# Minibinder substitutions against the bacterial SmtB repressor homolog

The binder covered a surface of the bacterial transcriptional repressor SmtB homolog where helices, strands and their connecting loops meet. Hydrophobic side chains and cysteines lay there among glutamates and arginines.

Target sequence: MSDCQRPNRPESLPPEHIPRVEELQTVSVLFKQLSDASRLRIFWLLCHCEACGTELAGIVEMTPPAVAHHLRLLRSSHLLVSRREGKEVYYRAADTAQSQALHHMIEEMVEISCPRDGRR

Starting minibinder, 69 residues: QKPLSETEFAAELTREMRKLGSIDKAFELMIKRQRKVVSEETLEKYKKAYKLMRPFFDYFEKRHKEKNQ

Computed backbone of the complex, before any changes:
């Protein structure tokens, strides 16, 4: 007599109640963008302005190649868009639900961690 | 006028600053346009972000002037 009739696999659960592993992997990749403070600063800046790599390098006090590395990673995750104007390439945060959600989350977490009003 | 998200507003503000040569004029113009089509709550978010980003906008303005002589 077989001990097991059928394995209890999560596949039988209603998919609309539990995100699939593939969906969570996509979210995990986005969260990895947040795990580097320099890259987080660059993304945050680009939620509040449009800038080219050399402008960003000056602001964040990094070399242009280091900034370009972070821009490439952010673009590969579809968190940025860019446009060319003359010889410059300007970046900004993508106007997507994902970028907006991450931007909002960063604003909230910074406010919780470092209240701007401060206590005297 | 099209209601802008905070991200779209920031990008358009930066573009307007480059066109006008002045962040103050760009911000005034952008707020005037958006007041017609967004809530007061959204306008306050634009203003809060503007105050936070002002030193960076001053940097962009200075760099833009240097490139254009």
């Amino acid at each position: 007599m077989s001990d097991c009739q059928r394995p209890n696999r999560p596949e039988s659960l209603p998919p609309e109640h539990i995100p699939r592993v593939e969906e969570l992997q996509t979210v995990s990749v986005l969260f990895k963008q947040l795990s580097d403070a320099s890259r987080l600063r660059i993304f945050w800046l680009l939620c509040h302005c449009e800038a080219c790599g050399t402008e960003l390098a000056g602001i964040v006090e990094m070399t242009p190649p280091a900034v370009a590395h972070h821009l490439r990673l952010l673009r590969s995750s579809h968190l940025l868009v860019s446009r060319r104007e003359g010889k410059e390439v300007y970046y900004r945060a993508a106007d997507t639900a994902q970028s907006q959600a991450l931007h909002h989350m960063i604003e909230e977490m910074v406010e919780i961690s470092c209240p701007r009003d401060g206590r005297r | 006028q099209k209601p802008l998200s905070e991200t779209e507003f920031a990008a358009e503000l930066t573009r307007e600053m480059r066109k006008l040569g002045s962040i103050d004029k760009a911000f005034e113009l952008m707020i005037k346009r958006q007041r017609k089509v967004v809530s007061e709550e959204t306008l306050e978010k634009y203003k809060k972000a503007y105050k936070l980003m002002r030193p960076f906008f001053d940097y962009f303005e200075k760099r833009h002037k240097e490139k254009n002589q």

Binder helix 1 ran past target H48 and E50 and the strand residues R83, Y90 and A93, while helix 3 covered target W44, L45, C49, E55 and I59. All structures and outcomes here came from computational prediction, with nothing measured at the bench. Each variant was made from, and compared with, the best design so far, called the template.

## A10I

A10I in helix 1 gave a poorer predicted binder. The alanine had rested against target H48, whereas the isoleucine variant could not be placed reliably on the target. Crowding was a possible cause, though there were no dependable contacts to confirm it.

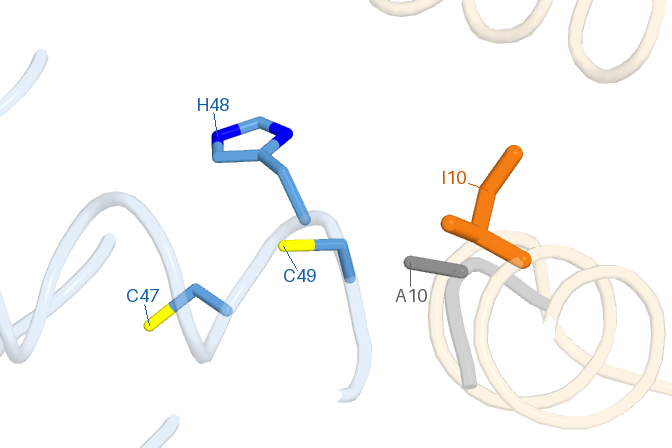
A10I beside target C47, H48 and C49, with the old side chain gray, the new one orange and target residues blue. The close-ups each come from a single predicted structure, whose polar contacts are dashed; the description keeps to bonds found in a majority of the models.

## F60L

Computed binding went up with F60L in helix 3, and this variant became the template. Phenylalanine had touched target C49, A51, E55 and I59; leucine kept only C49 and E55. The shorter reach did not itself explain the gain, but a smaller hydrophobic group may have fitted more comfortably. Binder R15 also settled against target E50.

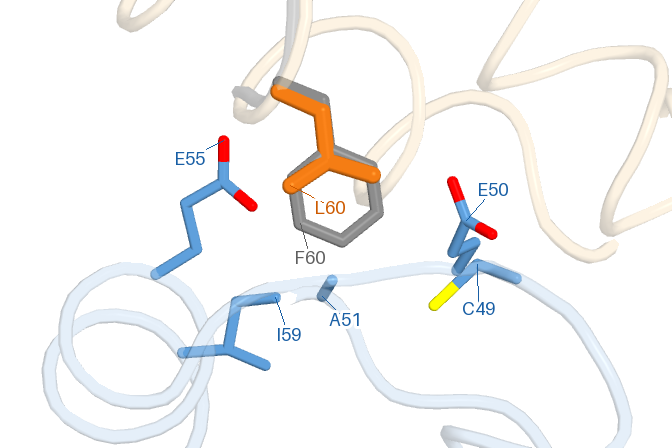
F60L with target C49, A51, E55 and I59.

## T7L

T7L in helix 1 brought a large predicted gain and was carried forward. Threonine had met only target A93, while leucine also reached C47, D95, S99, Q100 and H103. The longer, nonpolar side chain probably filled a recess that the small, polar threonine had left open.

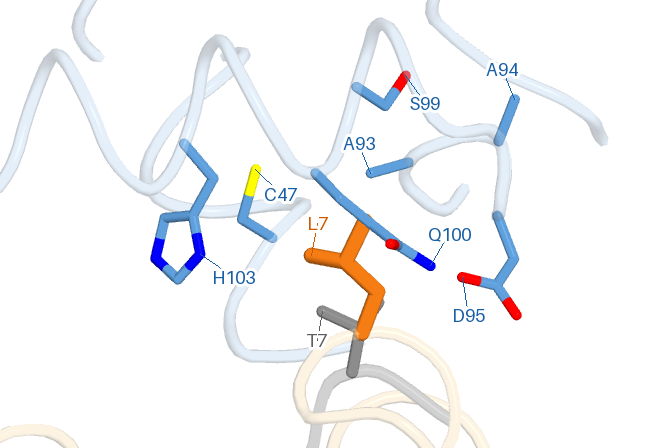
T7L among target C47, A93, D95, S99, Q100 and H103.

## R15Y

The modelled interaction got weaker with R15Y in helix 1. Arginine had lain against target E50 and R83, close to the like charges of R83 and R92. Tyrosine kept only the R83 contact, while binder E12 gained a salt bridge to target R92 and binder T14 met target C49. Losing a positive group beside E50 apparently outweighed these additions and any relief from repulsion.

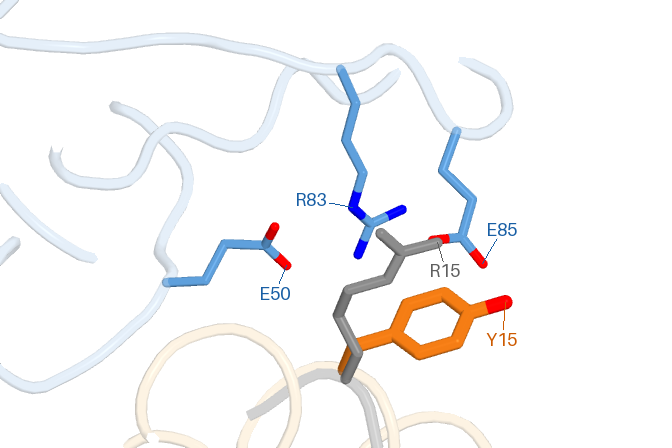
R15Y near target E50 and R83.

## R63Y

R63Y in helix 3 was predicted to be damaging. Arginine had made a hydrogen bond to target T54 and a salt bridge with E55. Tyrosine touched both residues but made neither bond, suggesting that contact alone could not replace the polar pairing.

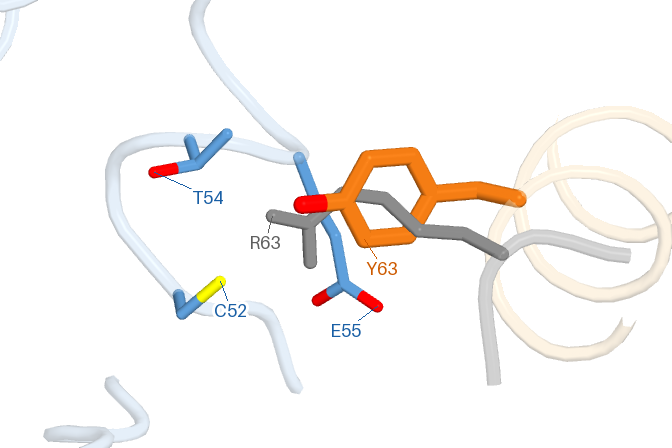
R63Y next to target T54 and E55.

## F56H

F56H in helix 3 caused a large predicted loss. Phenylalanine had covered target L45 and I59, and with histidine no trustworthy bound arrangement emerged. The polar imidazole ring was presumably a poor partner for this hydrophobic patch.

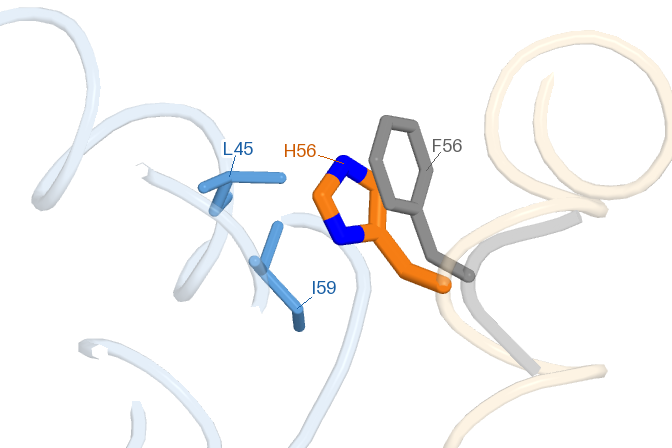
F56H by target L45 and I59, with the variant superimposed on the template's pose.

## L52R

L52R in helix 3 was predicted to be tolerated, with no real change, so the template kept leucine. Both side chains leaned on target W44, and arginine added a hydrogen bond to H48 and a salt bridge with E107. The cost of stripping water from these groups may have cancelled the benefit of the new bonds.

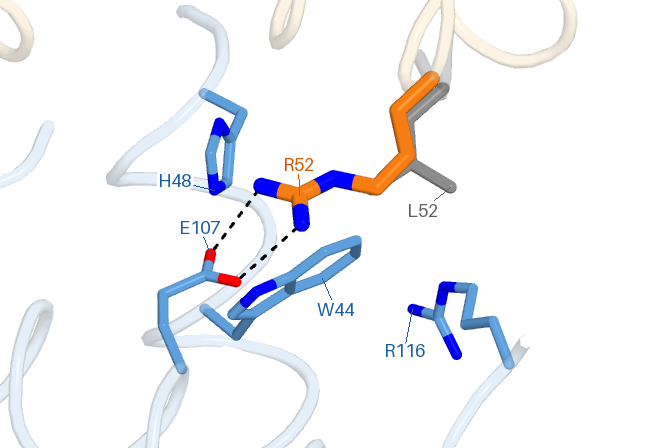
L52R with target W44, H48 and E107.

## L60K

Computed binding fell sharply with L60K. Leucine had sat against target C49 and E55, but lysine found no lasting contact, despite the nearby negative charge. Binder R63 also lost its hydrogen bond to target T54 and its packing against E55, and binder K67 its packing against target E88. A hydrophobic residue at position 60 seemed to keep this end of helix 3 seated.

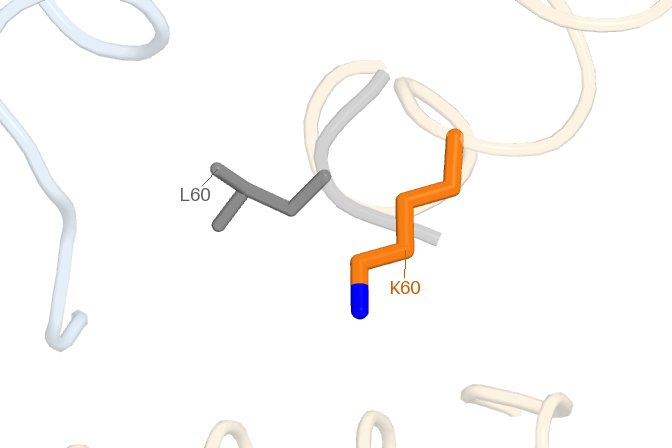
L60K, with the template binder superimposed on the variant's pose.

## L7A

L7A made a far poorer predicted binder. Alanine only grazed target C47, giving up leucine's contacts with A93, D95, S99, Q100 and H103. Binder A11 picked up target E50, but binder Y59 and K67 lost packing against target E55 and E88, respectively. Like threonine, alanine was probably too short to fill the recess.

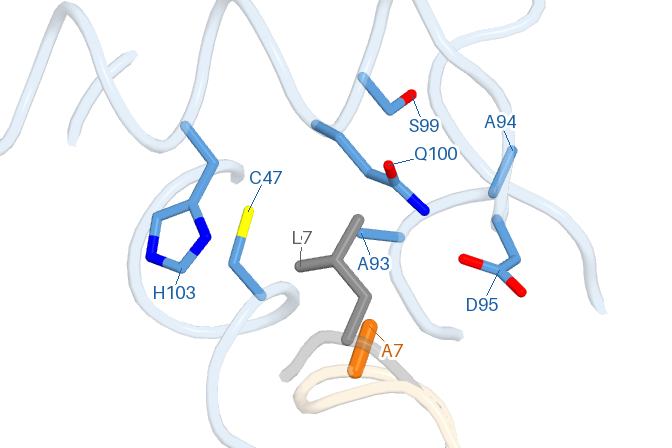
L7A among target C47, A93, D95, S99, Q100 and H103.

## R18K

R18K in helix 1 greatly weakened the modelled interaction. Arginine had formed salt bridges with target E50 and E55, donated a hydrogen bond to the E50 backbone and lain against Y90. Lysine retained only the E55 bridge, and binder K67 lost its packing against target E88. Since the charge was unchanged, the site appeared to need arginine's flat guanidinium group, which can bond in several directions at once.

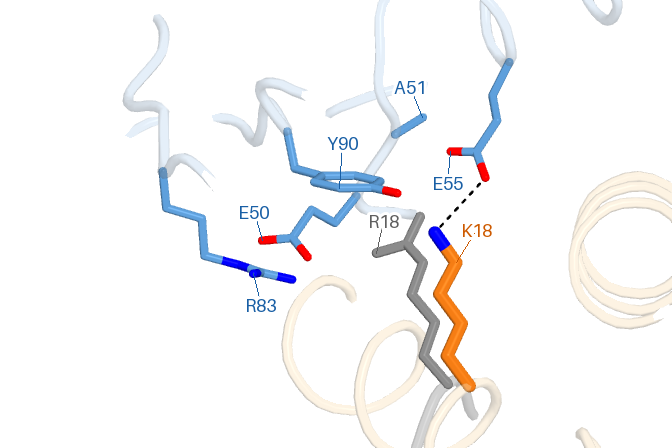
R18K with target E50, E55, R83 and Y90.

## F56V

F56V was predicted to be advantageous and joined F60L and T7L in the template. Valine kept the contact with target I59 and gave up L45, so the contacts alone did not explain the gain. Taken with F56H, the result suggested that nonpolar character mattered more here than an aromatic ring.

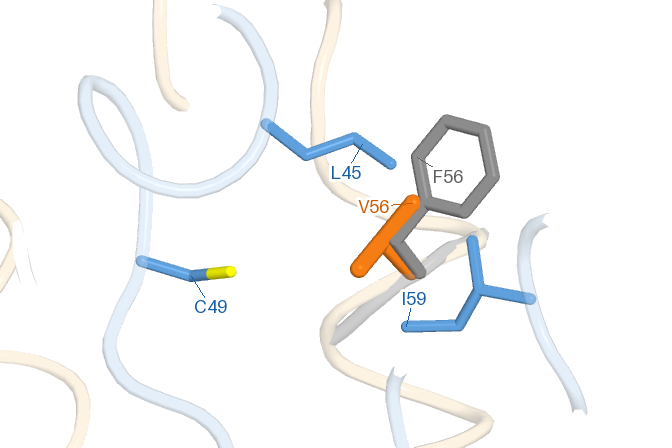
F56V near target L45, C49 and I59.

## K67Y

Computed binding stayed about level with K67Y, which was not carried forward. Lysine, near the end of helix 3, had formed salt bridges with target E55 and E88. Tyrosine merely brushed E88, and binder R63 lost its hydrogen bond to target T54. The bridges perhaps contributed little, as is common for ion pairs exposed to water.

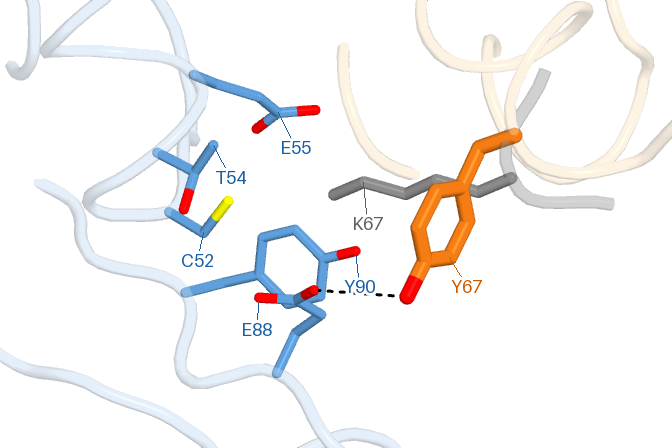
K67Y beside target T54, E55 and E88.

## A10E

A10E was predicted to be severely damaging. Glutamate kept alanine's contact with target H48 and added a hydrogen bond to it, while binder T14 reached target C49. However, binder L7 lost target A93, D95 and S99. The larger side chain may have shifted helix 1 and drawn the leucine partly out of its recess.

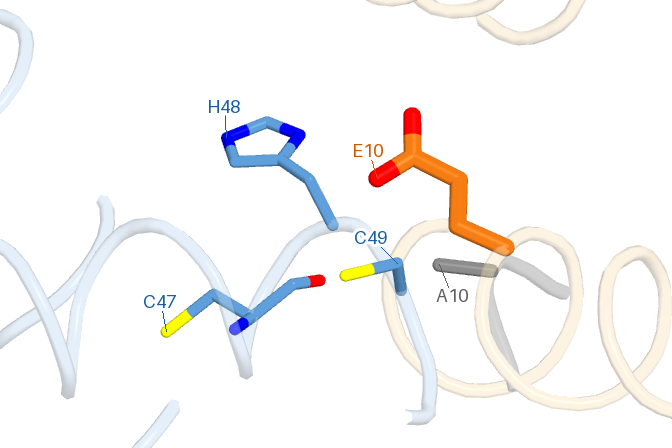
A10E with target C47, H48 and C49.

## A10V

A large predicted loss followed A10V. Valine still touched target H48, but binder L7 lost target S99 and Q100, and binder T14 moved its packing from target E50 to C49. Because an uncharged residue also disturbed L7, bulk looked like the shared problem.

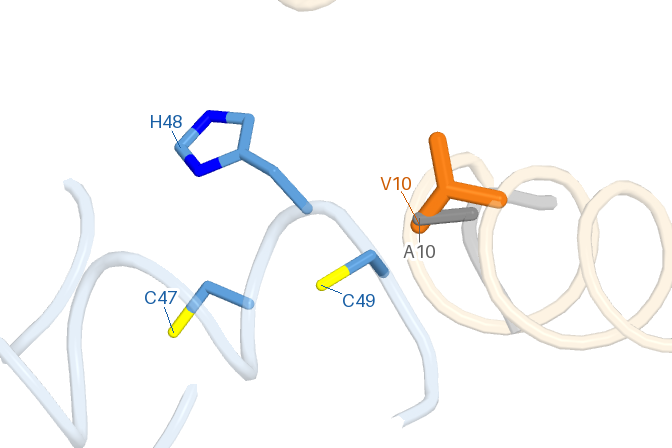
A10V next to target C47, H48 and C49.

## A10S

With A10S, computed binding went down, though less than with glutamate or valine. Serine preserved the contact with target H48, while binder F57 lost target C49. Even an added hydroxyl seemed unwelcome, through either its size or its polarity, and alanine stayed.

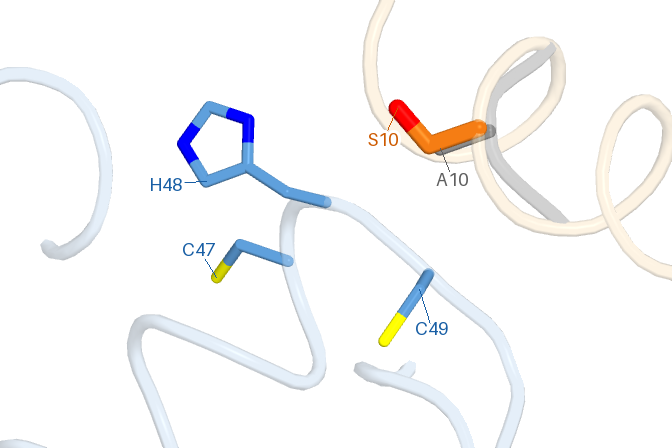
A10S alongside target C47, H48 and C49.

## A11P

A11P in helix 1 yielded a poorer predicted binder. Proline kept alanine's contact with target R92 and added C49; binder E12 bridged to target R92, and binder T14 traded packing against target E50 for C49. Meanwhile, binder L7 lost target A93 and binder M53 lost target C49. Proline cannot donate a backbone hydrogen bond, so distortion of the helix was a plausible cause.

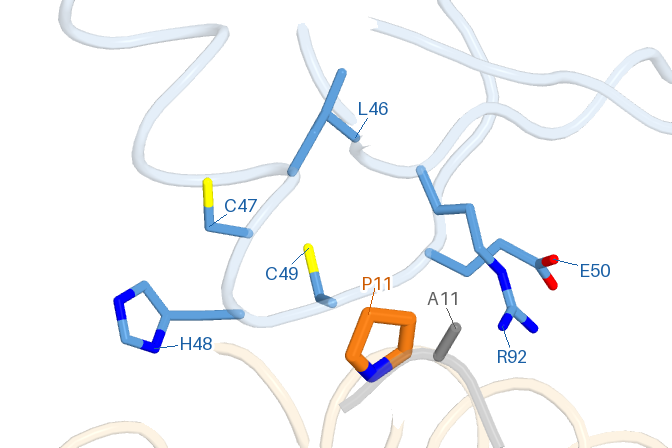
A11P near target C49, E50 and R92.

## T7L+F56V+F60L

The highest-ranked design carried T7L+F56V+F60L. It was a far better predicted binder than the starting sequence, and its interface was modelled with confidence.

Final sequence: QKPLSELEFAAELTREMRKLGSIDKAFELMIKRQRKVVSEETLEKYKKAYKLMRPVFDYLEKRHKEKNQ

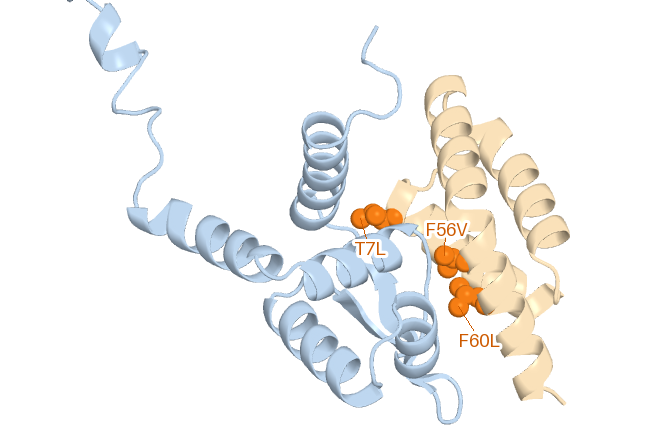
The whole final complex, with the target pale blue, the binder pale orange and the T7L+F56V+F60L side chains as orange spheres.

## What this target wanted from a binder

On binder helix 1, the predictions favored leucine at position 7, reaching between target C47, A93 and Q100, and alanine at position 10 against target H48. They preferred arginine at position 18, linking target E50, E55 and Y90, and at position 15 beside target E50.

On helix 3, they favored modest aliphatic side chains over phenylalanine: valine at position 56 against target I59, and leucine at position 60 against target C49 and E55. Arginine was preferred to tyrosine at position 63, by target T54. Binder positions 52 and 67 were more forgiving, accepting arginine and tyrosine, respectively.

The predictions argued against a short side chain at binder position 7, anything larger than alanine at 10, proline at 11, tyrosine at 15, lysine at 18, and polar or charged replacements at 56 and 60.